The binder covered a patch of loops and short strands on 2-amino-4-hydroxy-6-hydroxymethyldihydropteridine pyrophosphokinase, a folate biosynthesis enzyme, here from an unclassified Flavobacteriales bacterium. The patch offered exposed hydrophobic side chains interspersed with charged ones.

Target sequence: MHHICYVSVGSNMGNKILNCQTAFQHIGHLADIQDVSSFYHTEPWGYIDKSDYINVVLKLRTSITPHKLLHEFKKIEKLMGRSYSRSIGEYEARIIDLDILFFDNFIIDNDNLCIPHPRLYFRNFVLKPLSEIAPGLICPLKNKSILKILEDSSDDSVVNLYTH

The starting design, a 65-residue minibinder, met this surface with two helices: MLSRKEQIAELKAEAERYEAQFEALHKYDEKYGMKDEEAHKANEKEWMKFYKAYMRTVRKLQALQ

Computed backbone of the complex, before any changes:
């Protein structure tokens, strides 16, 4: 009946912490948020008026299916993008990214949904917050702990704990 | 005909080749995809193509083990 899943929340525009916290409120209608990592930032290279990514990982307990969870996440992303775009009079923006990292020990690989998330192994901005709250979680595909996956990661991006 | 041990070794080598492709696609996306939406989308498409092939290899390995 109940499932445990790990999800990534990211934002790179506007008030990024507030965006993530708003997403938590929406997610709270779908699932019981059991744990929240610290916020992490990845500093961009170069000058251009671009923003750091802020990333956070959640542990959720839910009774809904992985496909339903994905569907609801797409709705939240659209809703938040439309609200932001109306406030600034622009095209619909994507201000929040919601990704399912793990869902129980399931392995799913279809056109619309891949679990474990296919890119997590190369993303320190996912692996660092995930390893904070679930270092011993065993990836069903790699048969390695999250901590070992982070140690083995070839991602050179600099990801640090967010402190304001 | 290859033994079970030899089949496992070949599938592991195949999986490693796909993993090298993911590394290459990751590096390419870091270099070009951050500044070019079309390049990023092409990279995502290529990633998913190799990922589907990789998952077929992994499922074969799991069936032999």
């Amino acid at each position: 009946m109940h499932h445990i899943c790990y999800v990534s929340v990211g934002s790179n525009m506007g008030n990024k912490i507030l965006n993530c916290q708003t997403a938590f409120q929406h997610i709270g209608h779908l699932a019981d948020i059991q744990d929240v990592s610290s916020f992490y930032h990845t500093e961009p290279w170069g000058y251009i008026d671009k923003s750091d990514y802020i990333n956070v990982v959640l542990k959720l307990r839910t009774s809904i299916t992985p496909h339903k969870l994905l569907h609801e996440f797409k709705k939240i992303e659209k809703l938040m993008g439309r609200s932001y775009s109306r406030s600034i009079g622009e095209y619909e923006a994507r201000i929040i990214d919601l990704d399912i990292l793990f869902f129980d020990n399931f392995i799913i690989d279809n056109d619309n949904l891949c679990i474990p998330h296919p890119r997590l192994y190369f993303r320190n901005f996912v692996l660092k917050p995930l390893s904070e709250i679930a270092p011993g979680l065993i990836c069903p595909l790699k048969n390695k702990s999250i901590l070992k996956i982070l140690e083995d990661s070839s991602d050179d991006s600099v990801v640090n704990l967010y402190t304001h | 005909m290859l033994s079970r041990k030899e089949q496992i070794a070949e599938l592991k080598a195949e999986a490693e080749r796909y993993e090298a492709q993911f590394e290459a696609l990751h590096k390419y996306d870091e270099k070009y995809g951050m500044k070019d939406e079309e390049a990023h989308k092409a990279n995502e498409k290529e990633w998913m193509k190799f990922y589907k092939a990789y998952m077929r290899t992994v499922r074969k390995l799991q069936a032999l083990q």

All structures and binding outcomes here were computed, and none was measured. Each variant was compared with the parent, meaning the best design up to that point.

The first substitution, D29W, replaced a helix 1 aspartate that only grazed target Arg119. The binder's predicted hold on the target loosened. No reliable bound structure emerged, so contacts could not explain why, though the bulky indole may have been hard to accommodate.

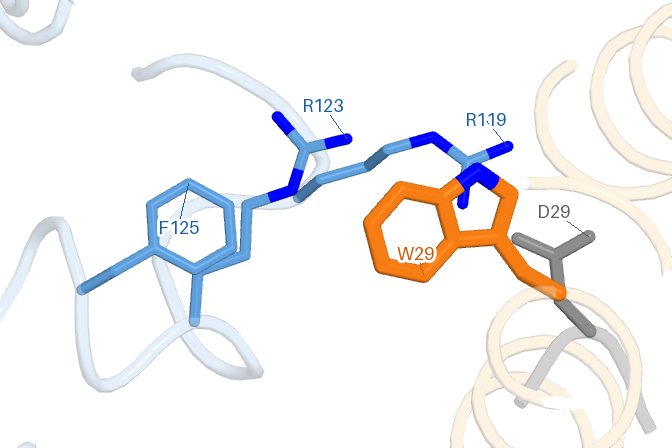
D29W near target Arg119, Arg123 and Phe125, with the old side chain gray, the new one orange and target residues blue. Each close-up shows one of several predicted models, with close polar atoms joined by dashes; the discussion ignores those that don't recur across predictions.

E37P changed a helix 2 glutamate that had no lasting contact with the target. This variant far outperformed the parent in the predictions and took its place. The proline made no lasting contact either, but binder Tyr51 gained packing and a hydrogen bond with target Tyr121, and binder Glu23 left target Ser154 for a salt bridge with Lys142. Salt bridges to target Asp111 and Asp156 disappeared. Proline restricts the backbone, so it may have acted indirectly on how the helices sat.

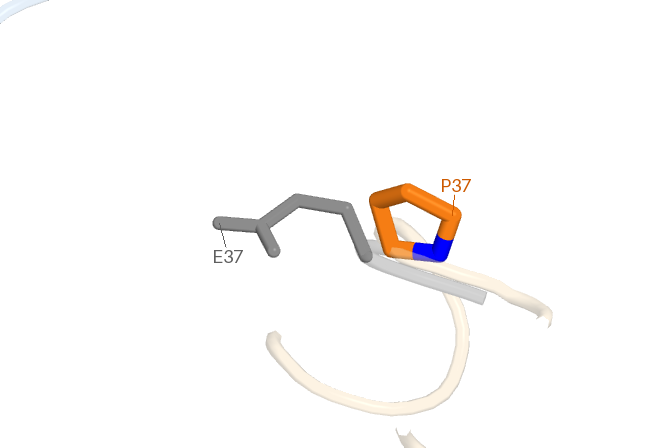
E37P, with the old binder laid onto the new pose and no target residue close enough to draw.

H26E replaced a histidine resting against target Phe122. It was expected to weaken the complex and was dropped. The glutamate still touched Phe122 and formed salt bridges with target Arg119 and Arg123, but the binder shifted, losing its Glu23 bridge and its Met48 contact with target Pro118. The new charge pairs apparently did not repay that rearrangement.

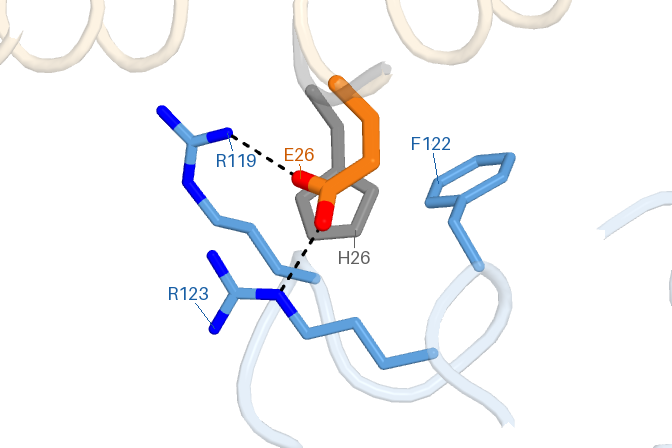
H26E beside target Arg119, Phe122 and Arg123, with the old binder laid onto the new pose.

Y54L removed a helix 2 tyrosine that lay against target Leu141 and hydrogen-bonded to its backbone. Once it was introduced, the modelled binding was neither tighter nor weaker, and the parent stayed. Leucine kept the packing, while binder Tyr51 gained a hydrogen bond to the backbone of target Pro116. An aliphatic side chain seemed sufficient here.

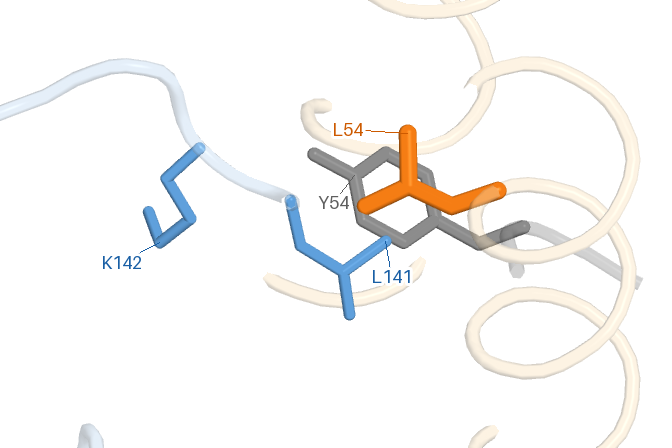
Y54L beside target Leu141 and Lys142.

M48A/K52A trimmed a methionine touching target Pro118 and a lysine salt-bridged to target Asp109. The computed consequence was a large loss of binding, and the binder could not be placed reliably. Alanine was probably too short to supply those contacts, but neither substitution could be blamed individually.

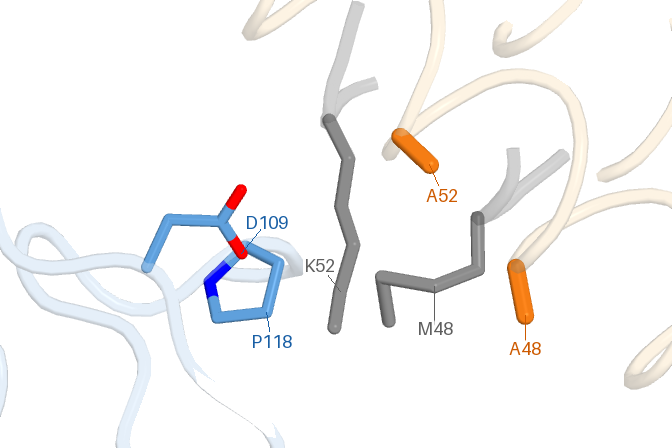
M48A/K52A with target Asp109 and Pro118.

E44N/K52R altered the binder's salt-bridge partners for target Arg119 and Asp109, respectively. When both entered the parent, predicted binding held steady, and neither was kept. Arginine preserved the bridge to Asp109 and asparagine hydrogen-bonded to Arg119, which plausibly left both target residues satisfied.

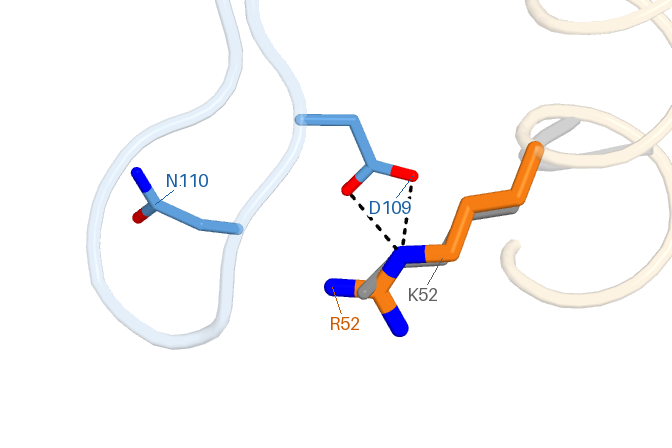
K52R, from E44N/K52R, beside target Asp109 and Asn110.

E23D shortened a helix 1 glutamate that touched target Phe122 and paired with target Lys142. The modelled grip slackened. Aspartate retained the Phe122 contact but lost the salt bridge, suggesting that in this parent the charge was useful only with enough reach.

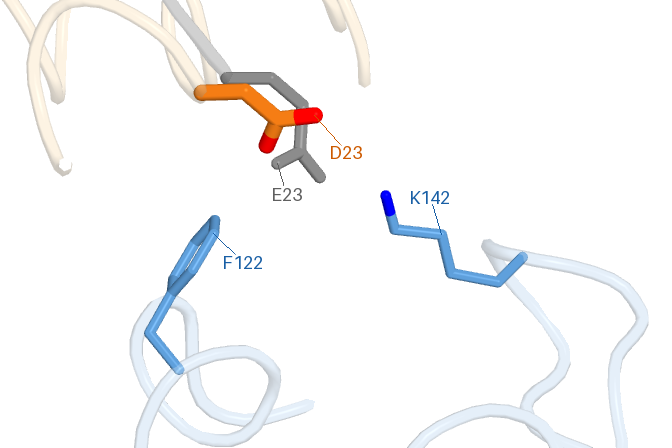
E23D with target Phe122 and Lys142.

E44K reversed the charge of the glutamate paired with target Arg119. The variant underperformed the parent in predicted binding. Lysine put a positive charge beside the arginine. Since neutral asparagine had been tolerated alongside K52R, repulsion was a likelier cause than the missing salt bridge alone.

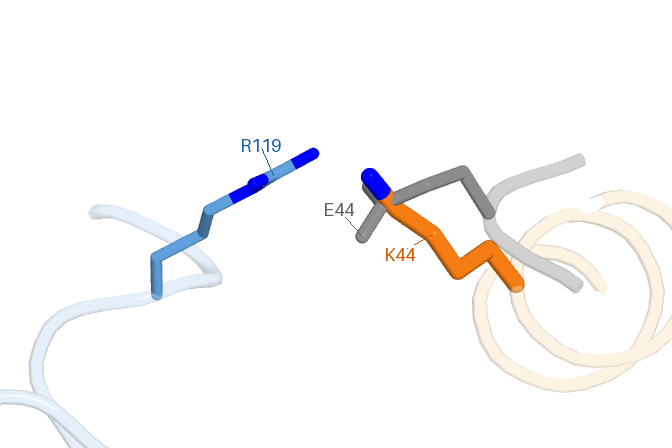
E44K beside target Arg119.

E30K/Y54I changed a glutamate lying near target Asp155 and Asp156, together with the tyrosine on target Leu141. The pair was expected to strengthen the complex, and both were carried forward. Binder Lys30 bridged to Asp156 and Ile54 kept the Leu141 packing. Binder Tyr51 also gained the backbone hydrogen bond to target Pro116, while binder Glu19 lost its bridge to target Lys142. Turning repulsion into attraction was a plausible explanation, although neither substitution was tested alone.

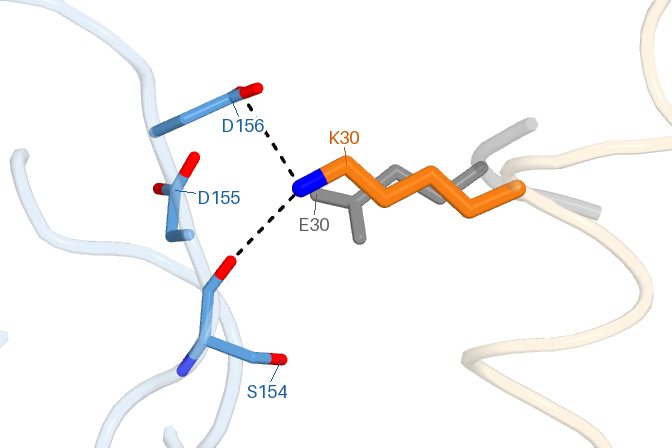
E30K, from E30K/Y54I, near target Ser154, Asp155 and Asp156.

W47F reduced the helix 2 aromatic that sat against target Pro118, Arg119 and Phe122. With it in place, the design became a tighter predicted binder and the new parent. Phenylalanine touched the same residues, so the contacts offered no clear explanation. The smaller ring may simply have fitted more comfortably.

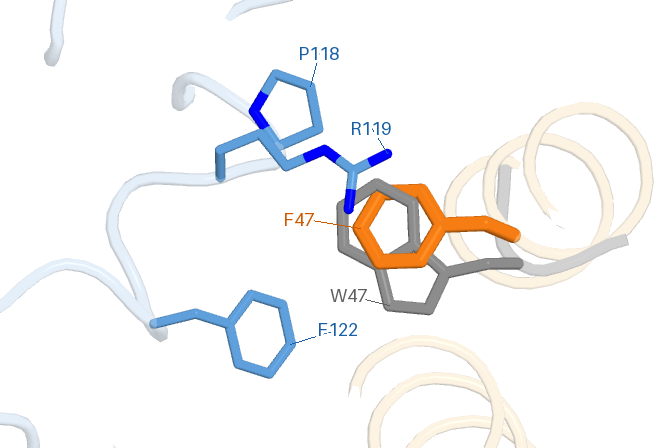
W47F against target Pro118, Arg119 and Phe122.

K52H replaced the lysine that leaned on target Asp109 and paired with its charge. It made no appreciable difference to computed binding and was not retained. Histidine kept the packing without the salt bridge, and binder Arg59 paired with Asp109 instead, perhaps compensating. Binder Glu23 also lost its bridge to target Lys142.

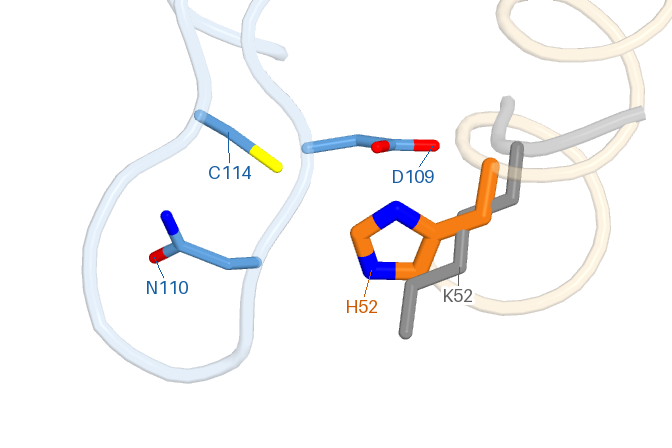
K52H near target Asp109, Asn110 and Cys114.

F22V removed a helix 1 ring that contacted target Tyr121 and Phe122. When it was introduced, predicted binding improved, and the variant became the parent. Valine touched only Phe122, binder Met48 gained contact with target Cys114, and binder Glu23 lost both its packing and its salt bridge. Less bulk may have let the helices settle better, and the Glu23 bridge was evidently dispensable in this setting.

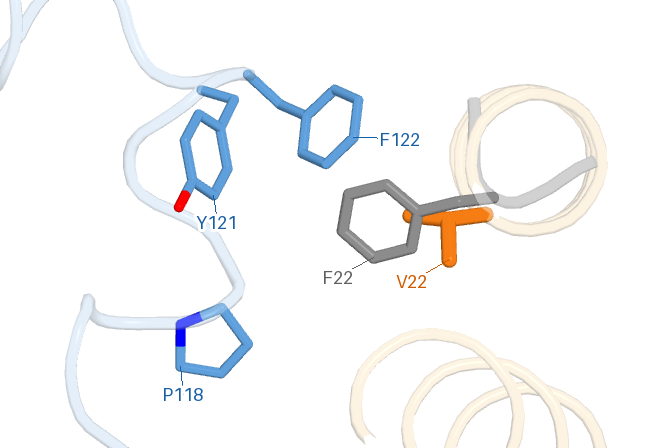
F22V with target Pro118, Tyr121 and Phe122.

Q62N shortened a glutamine near the binder's C terminus that brushed target Ile107 and Pro140. The predicted hold was essentially unchanged, so glutamine stayed. Asparagine only skimmed Ile107, as might be expected of a peripheral position contributing little.

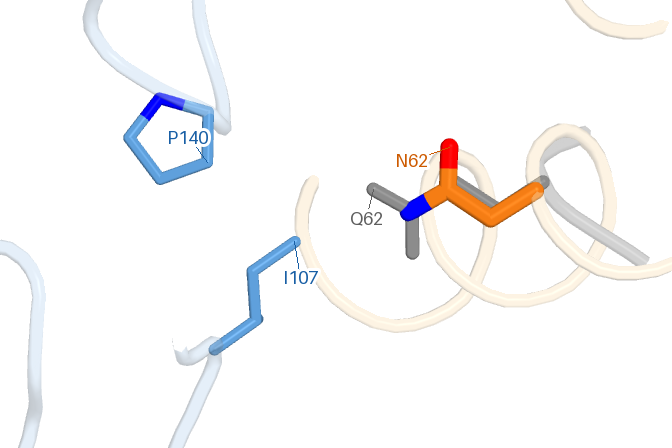
Q62N near target Ile107 and Pro140.

M34T replaced a helix 1 methionine lying on target Tyr47 and Ile48. The variant performed like the parent in the calculations and was set aside. Threonine made no persistent target contact, which suggested that this packing added little.

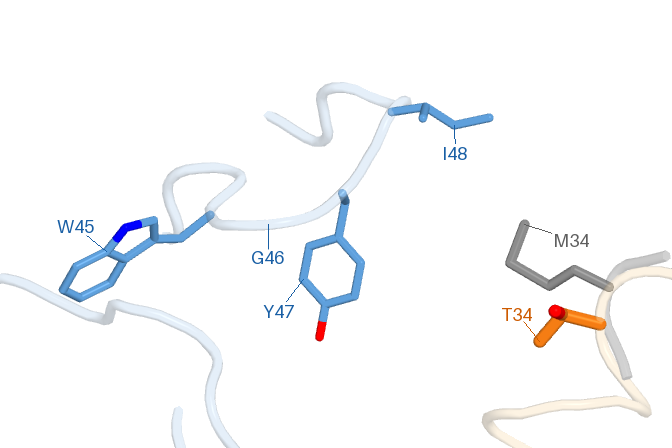
M34T near target Trp45, Gly46, Tyr47 and Ile48.

R59Q neutralized an arginine that rested on target Ile107 and hydrogen-bonded to its backbone. It was expected to leave the complex about as stable, and was not adopted. Glutamine reproduced both interactions, so a long hydrogen-bond donor appeared adequate without the charge.

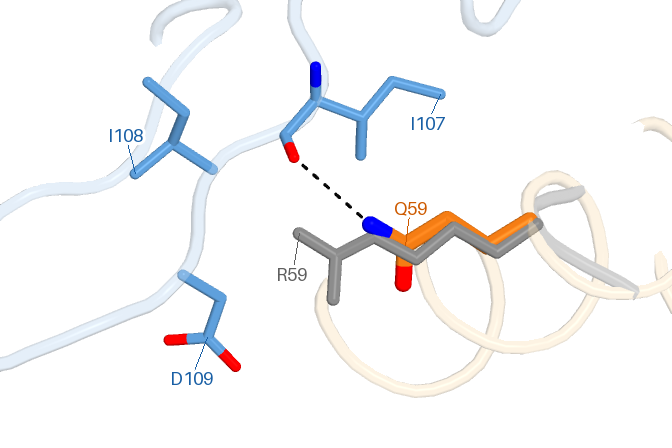
R59Q beside target Ile107, Ile108 and Asp109.

M55L changed a methionine nestled among target Ile107, Ile108, Asp109, Cys114 and Leu141. The design became neither a tighter nor a weaker predicted binder, and methionine remained. Leucine reached all of these except Ile108, probably covering the hydrophobic surface about as well.

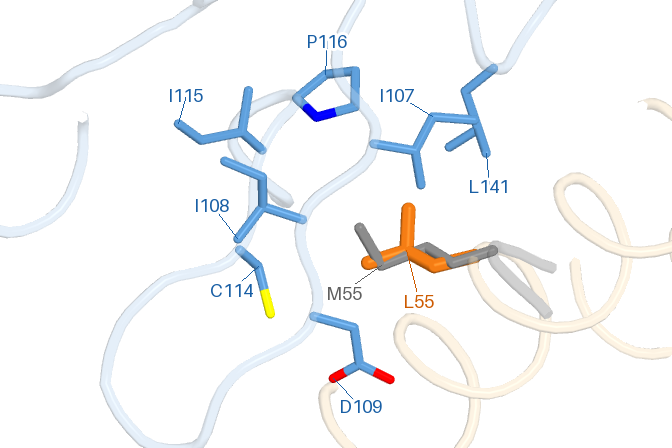
M55L among target residues including Ile107, Asp109, Cys114 and Leu141.

V58D put an aspartate in place of the valine touching target Ile107 and Leu141. The consequence was a large predicted loss of binding. Aspartate contacted only Leu141, and binder Arg59 lost its hydrogen bond to the Ile107 backbone. Stripping water from a carboxylate against nonpolar side chains was probably costly.

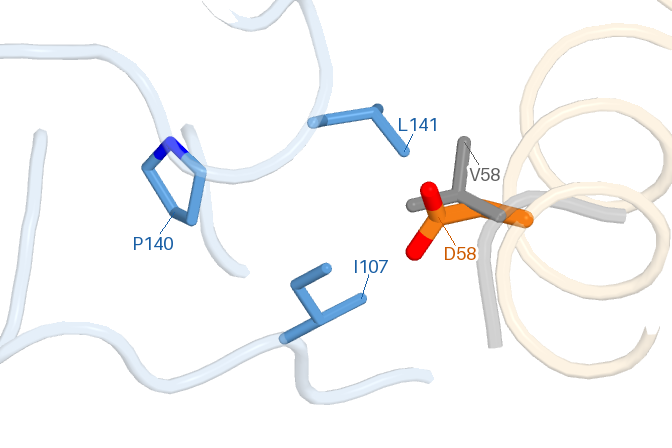
V58D with target Ile107, Pro140 and Leu141.

The best design overall carried F22V/E30K/E37P/W47F/Y54I and ranked far above the start, with a confidently predicted interface: MLSRKEQIAELKAEAERYEAQVEALHKYDKKYGMKDPEAHKANEKEFMKFYKAIMRTVRKLQALQ

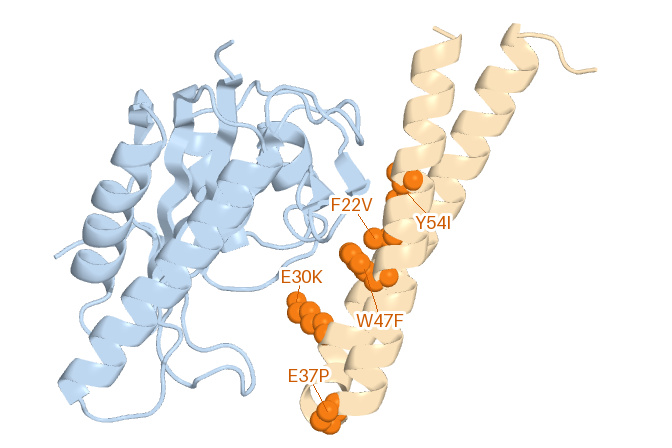
The final complex, with the target pale blue, the binder pale orange and side chains that differ from the start as orange spheres.

For this target, the predictions favored a largely hydrophobic face on helix 2. Binder Phe47, Met48 and Tyr51 covered the area around target Pro118, with Tyr51 also hydrogen-bonding to target Pro116 and Tyr121. Binder Ile54, Met55 and Val58 covered target Leu141, the latter two also reaching Ile107. On helix 1, Val22 and His26 met target Phe122. Moderate size was preferred, with valine over phenylalanine at binder position 22 and phenylalanine over tryptophan at 47, and so was proline at 37, outside the interface.

Around that core, the predictions favored complementary polar groups: lysine at binder position 30 facing target Asp156, glutamate or a neutral hydrogen-bond acceptor at 44 facing target Arg119, and a positive partner for target Asp109. Binder positions 34, 59 and 62 tolerated the neutral polar residues tried. The changes to avoid in the binder were acids at 26 or 58, a positive charge at 44, tryptophan at 29, shortening Glu23 to aspartate, and cutting both 48 and 52 back to alanine.